# Side-chain swaps in a nanobody against a Burkholderia transcriptional regulator

The surface covered by the binder is mostly helical and mixes nonpolar side chains with charged ones. It belongs to a transcriptional regulator from the Burkholderia cepacia complex, possibly a single domain of that protein. All structures and binding effects described here are computed, not observed in experiments.

Target: MGKGIRSEQEQLDQMCTAEMDRELAELPQQELLRLAMKELNLTREGIAARIHAPLRSLNKWLLPANSADFRPMPDLGKAFVRDIIQWNRKS

Starting nanobody (118 residues): QVQLQESGGGLVQAGGSLRLSCAASGTTFSFPLMGWYRQAPGKEREFVATIFRGGTKYYADSVKGRFTISRDNAKNTVYLQMNSLKPEDTAVYYCAVRRLSDPKQFYWGQGTQVTVSS

Numbering is sequential along each chain and follows no antibody scheme. The site includes target residues E8, Q11, L12, D13, M15, C16, E19, M20, E23, R34, L35, K38, E39 and R89 in helices, and L27 and S91 in loops. Every swap is made in the nanobody, on the running best, which at first is the starting design.

## Variant 1: P103D

Computed against the running best, P103D is negative for binding. It exchanges a rigid CDR3 proline for an acid. Neither this variant nor the starting design can be placed reliably on the target, so contacts offer no explanation.

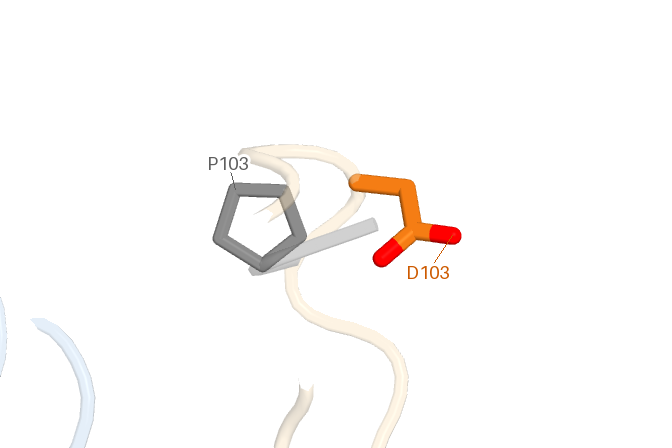
P103D, with the old binder laid onto the new pose and no target residue near enough to draw; close-ups show old side chains in gray, new ones in orange and target residues in blue. Dashes in these pictures mark polar contacts in a single prediction; the text follows the consensus of the predictions, so the two can differ.

## Variant 2: F52L

The F52L variant is predicted to be beneficial. A well-defined pose appears, with the CDR2 leucine resting against target M15 and E19. A smaller, branched side chain may fit this helix face more easily than an aromatic ring, although the uncertain starting pose prevents a direct comparison. F52L enters the running best.

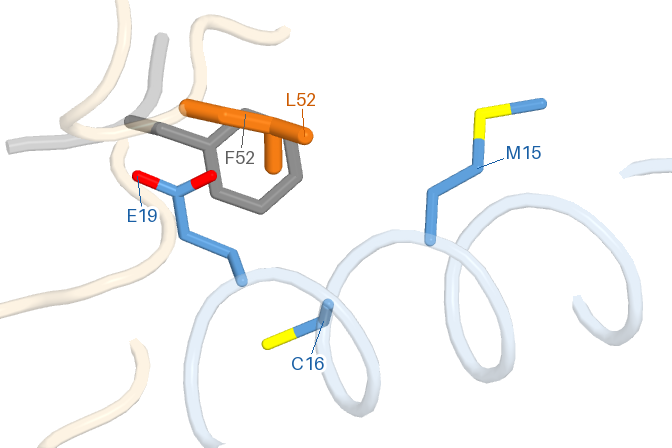
F52L with target M15, C16 and E19.

## Variant 3: Y58T and S101W

Next to the running best, the Y58T/S101W variant is predicted to bind far worse. Binder Y58 in CDR2 lies against target L12 and M15, and binder S101 in CDR3 against target K38. After the swaps, the pose is uncertain. Threonine may cover too little of the nonpolar patch, or tryptophan may crowd the helix; the two effects cannot be separated.

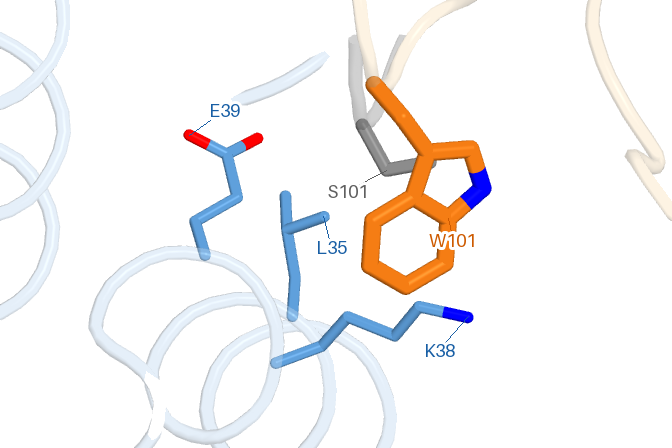
S101W with target L35, K38 and E39.

## Variant 4: P103I

Against the target, P103I makes for a much worse binder in the model. The CDR3 proline sits against target M20 and R89, whereas the isoleucine variant has no dependable placement. Since both an acid and a nonpolar residue fare poorly here, proline's compact ring or its restraint on the backbone may be what matters.

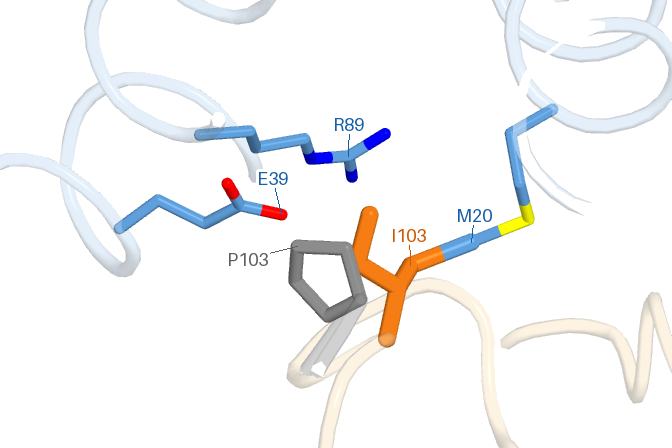
P103I with target M20, E39 and R89.

## Variant 5: F29Y and S101F

Relative to the running best, F29Y with S101F computes as strongly negative for binding. Binder F29 in CDR1 contacts target L35 and K38, and binder S101 also meets that lysine. The variant loses its defined pose. A large ring at position 101 again accompanies a steep decline, but the hydroxyl added at position 29 could also be responsible.

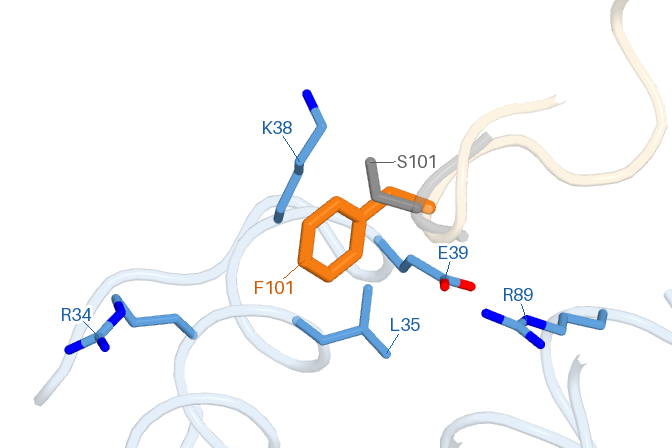
S101F, with the variant laid onto the earlier design's pose, beside target R34, L35, K38, E39 and R89.

## Variant 6: R98I

The predicted verdict on R98I is detrimental. This CDR3 arginine forms a salt bridge with target D13 and leans on target C16. Isoleucine has neither its charge nor its reach, which may be why the variant cannot be positioned with confidence.

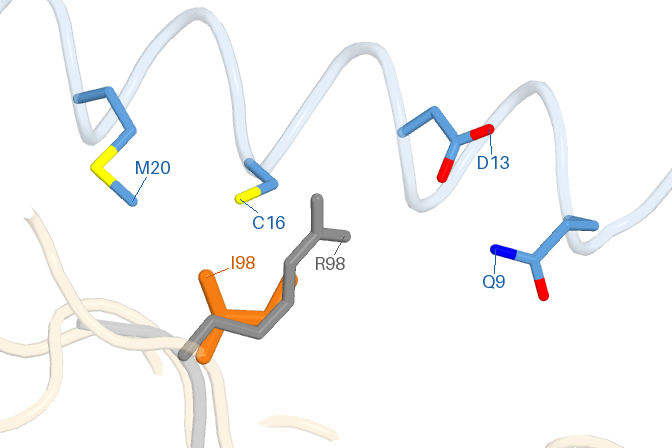
R98I with target Q9, D13, C16 and M20.

## Variant 7: S30H and Y58W

Compared with the running best, the S30H/Y58W variant is expected to bind far worse. Binder S30 in CDR1 hydrogen-bonds to target E23, while binder Y58 covers target L12 and M15. Both replacements add bulk, and no clear binding mode remains. Either could disturb a close fit.

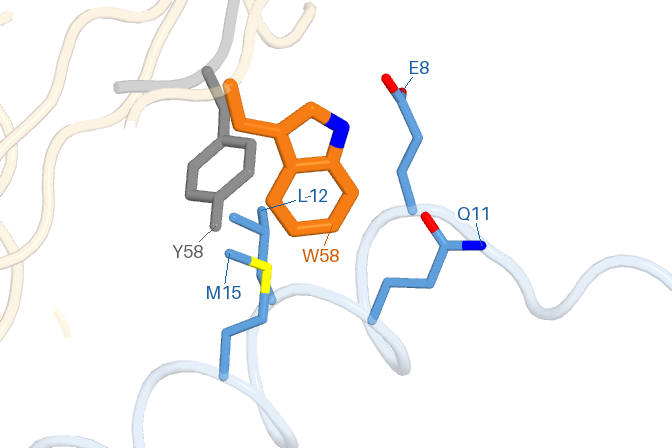
Y58W with target E8, Q11, L12 and M15.

## Variant 8: T28Y and F106V

Together, T28Y and F106V make for a worse predicted binder. Neither T28 in CDR1 nor F106 in CDR3 touches the target consistently, yet the variant's pose is unreliable. The contacts do not explain this, though a change in loop shape is possible.

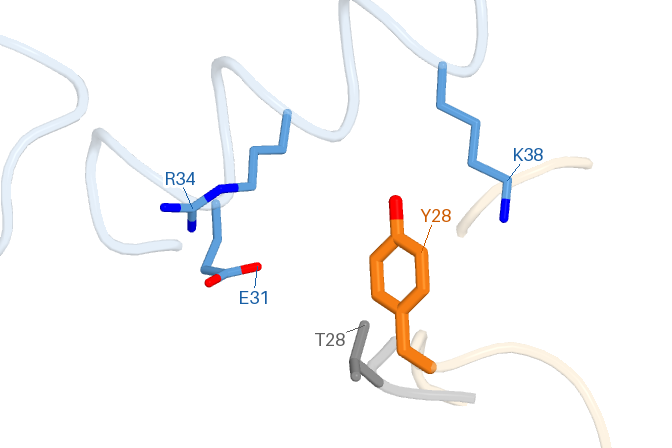
T28Y with target E31, R34 and K38.

## Variant 9: S30N

Computed against the running best, S30N is strongly negative for binding. The serine's hydrogen bond to target E23 gives way to an ill-defined complex. Asparagine can also donate hydrogen bonds, so polarity alone appears insufficient. This single swap suggests that the position needs serine's small size and geometry.

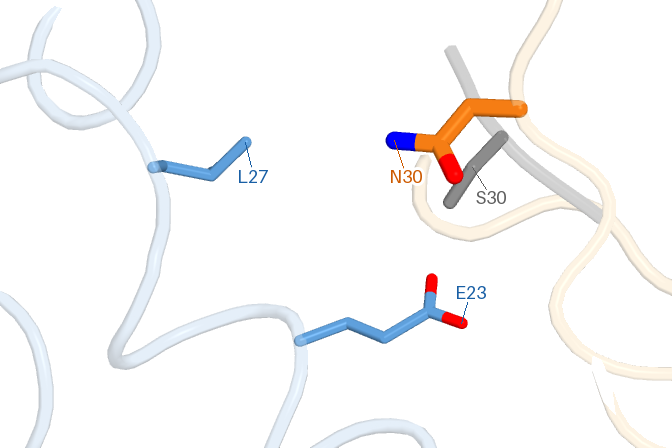
S30N with target E23 and L27.

## Variant 10: Y58L

The Y58L variant is predicted to be beneficial. Leucine keeps the tyrosine's contacts with target L12 and M15 and adds target Q11. Elsewhere, binder P32 meets target E19 and binder T50 meets target L12, while binder S101 eases away from target K38. A medium aliphatic side chain may let the nanobody settle more snugly along the helix. Y58L is carried forward.

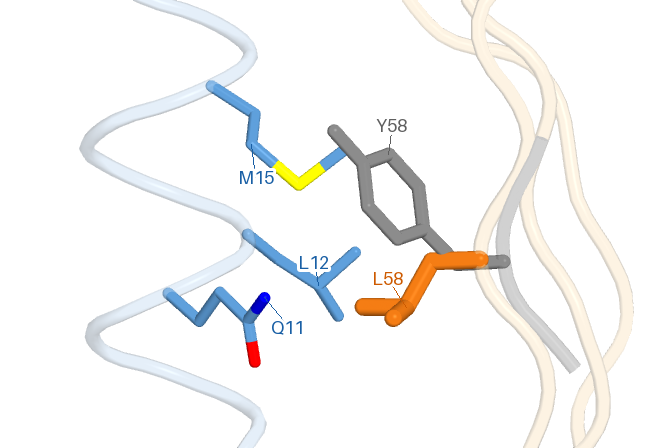
Y58L with target Q11, L12 and M15.

## Variant 11: R99A and S101G

Next to the running best, the R99A/S101G variant is modelled to bind far better. In CDR3, R99 holds a positive charge close to target K38; alanine removes it and only grazes target M20. Position 101 skims target L35, K38 and E39 as either serine or glycine.

Binder F29, P103 and K104 gain contacts with target R34, E39 and R89, respectively. Binder L100 gives up its contact with target L27 and its backbone hydrogen bond to target R89. Relief of charge repulsion and a freer loop are both plausible causes, but neither swap is tested alone. Both join the running best.

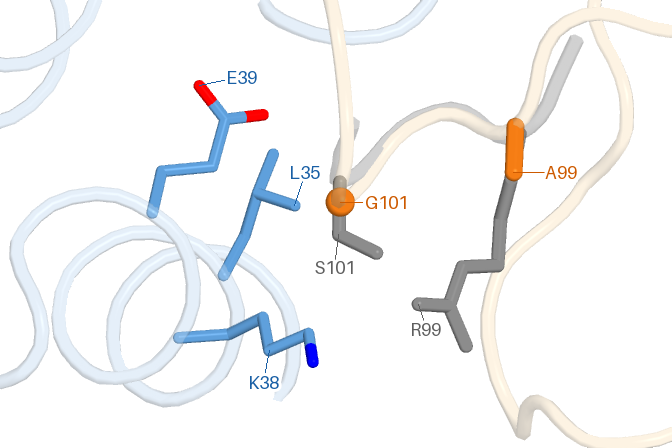
S101G and R99A with target L35, K38 and E39.

## Variant 12: S30T and P32K

Against the target, S30T with P32K makes for a far worse predicted binder. In CDR1, S30 bonds to target E23 and P32 nestles against target E19 and M20; the variant has no trustworthy pose. Threonine's extra methyl may crowd the hydrogen bond, or lysine may fit poorly in proline's place despite the nearby acids.

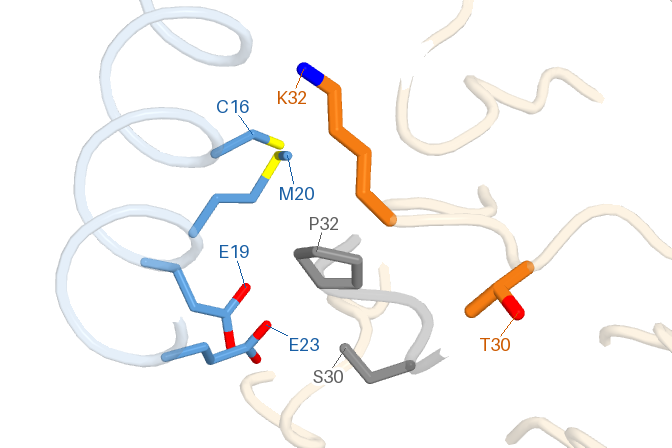
P32K and S30T with target C16, E19, M20 and E23.

## Variant 13: D102Q

In the calculation, D102Q is essentially flat for binding. Aspartate and glutamine at this CDR3 position both just brush target K38, suggesting that the negative charge contributes little. Binder L100 gains a contact with target E23 without evident benefit, and the running best stays unchanged.

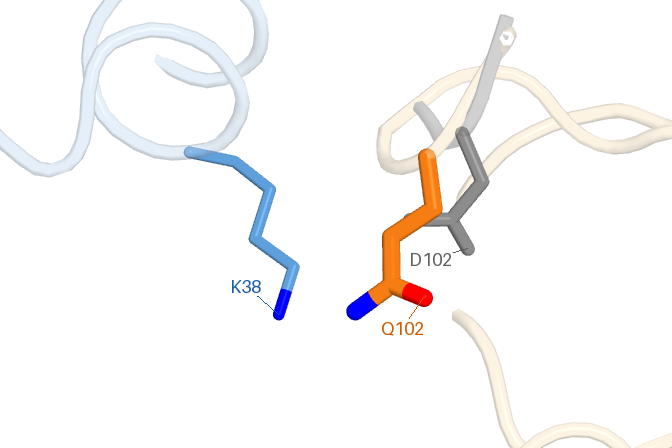
D102Q with target K38.

## Variant 14: K57T

The K57T variant is predicted to be inconsequential. Neither side chain at this CDR2 position makes lasting contact with the target, consistent with the lysine's charge being dispensable. The swap is not retained.

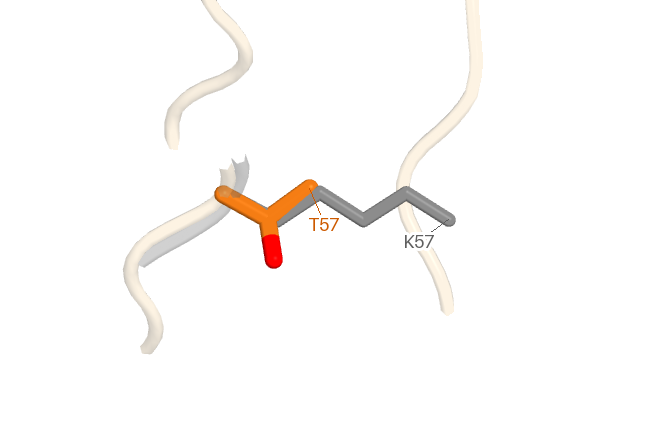
K57T, with no target residue near enough to draw.

## Variant 15: R98H

Beside the running best, the R98H variant is expected to bind far worse. Histidine keeps the contact with target C16 and adds target M20, but the salt bridge to target D13 disappears. Together with R98I, this suggests that packing cannot substitute for a long, positively charged side chain here.

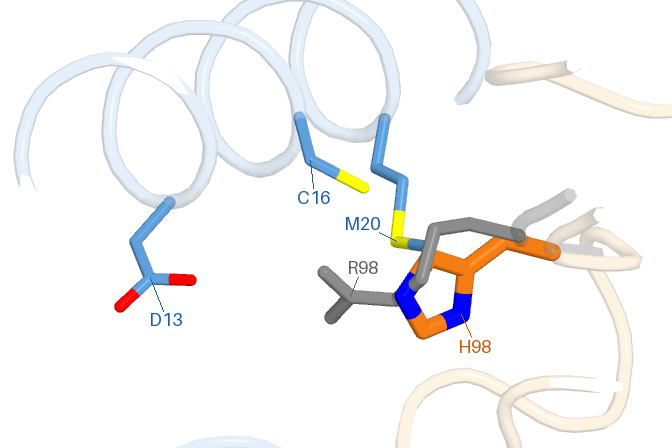
R98H with target D13, C16 and M20.

## Variant 16: L100G

L100G makes for a much worse binder in the model. The CDR3 leucine fits against target M20 and L35, whereas glycine retains only a faint touch on the latter. Binder S30 also loses its hydrogen bond to target E23, and binder P32 its contact with target E19. The leucine therefore seems both to fill a nonpolar space and to help keep CDR1 seated.

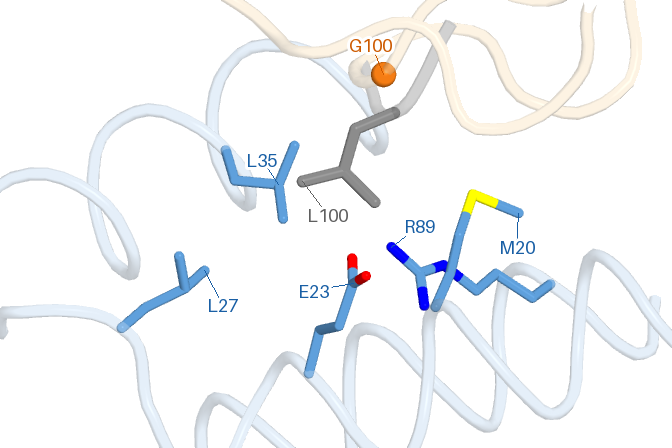
L100G with target M20, E23, L27, L35 and R89.

## Variant 17: T56S and K57T

Computed against the running best, T56S with K57T is about flat for binding. In CDR2, position 56 only grazes target M15 before and after, and the new T57 reaches it just as lightly. Such marginal contacts apparently matter little, and neither swap is kept.

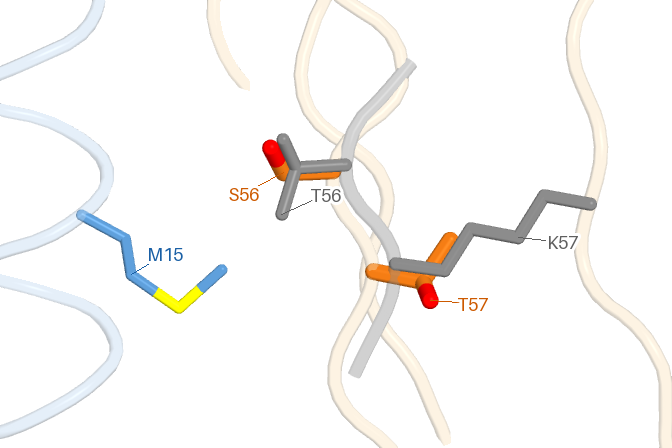
T56S and K57T with target M15.

## The final design

The overall best is variant 11, which carries F52L, Y58L, R99A and S101G. It is predicted to bind far better than the starting design, and its modelled interface is well defined.

Final nanobody: QVQLQESGGGLVQAGGSLRLSCAASGTTFSFPLMGWYRQAPGKEREFVATILRGGTKLYADSVKGRFTISRDNAKNTVYLQMNSLKPEDTAVYYCAVRALGDPKQFYWGQGTQVTVSS

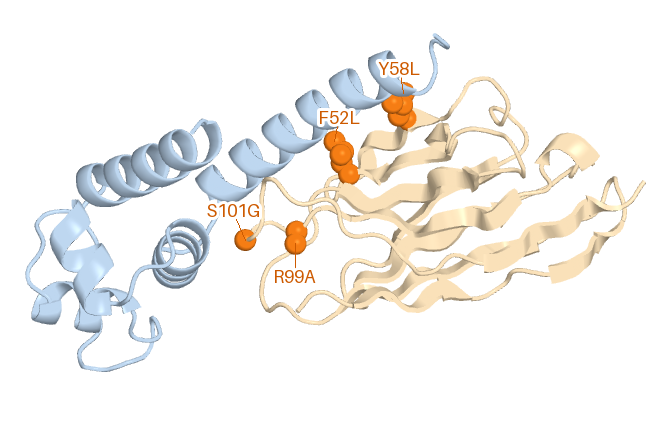
The whole final complex, with the target in pale blue, the binder in pale orange and side chains that differ from the start as orange spheres.

## What the target wants from a binder

Along the helix bearing target L12 and M15, the predictions favor medium aliphatic side chains, with leucine outperforming the original aromatics at binder positions 52 and 58. Binder F47, T50 and L33 extend this coverage from target E8 to C16. Around target M20 and L35, the predictions favor leucine at binder position 100 and proline at 103, with binder F29 and P32 adding contacts.

The favored polar anchors are arginine at binder position 98 for target D13 and serine at 30 for target E23. The final model also pairs binder R53 with target E23, the backbone of binder G54 with target E19, and binder K104 with the backbone of target S91, although no variant tests these positions.

Near target K38, the predictions favor small, uncharged residues at binder positions 99 and 101, taken as a pair. They argue against enlarging S30, replacing R98 or P103, or stripping the side chain from L100. Large rings at 101 and a positive charge at 99 also look unfavorable, on evidence from paired swaps only. Binder positions 56, 57 and 102 tolerate the changes tried, with no clear predicted gain.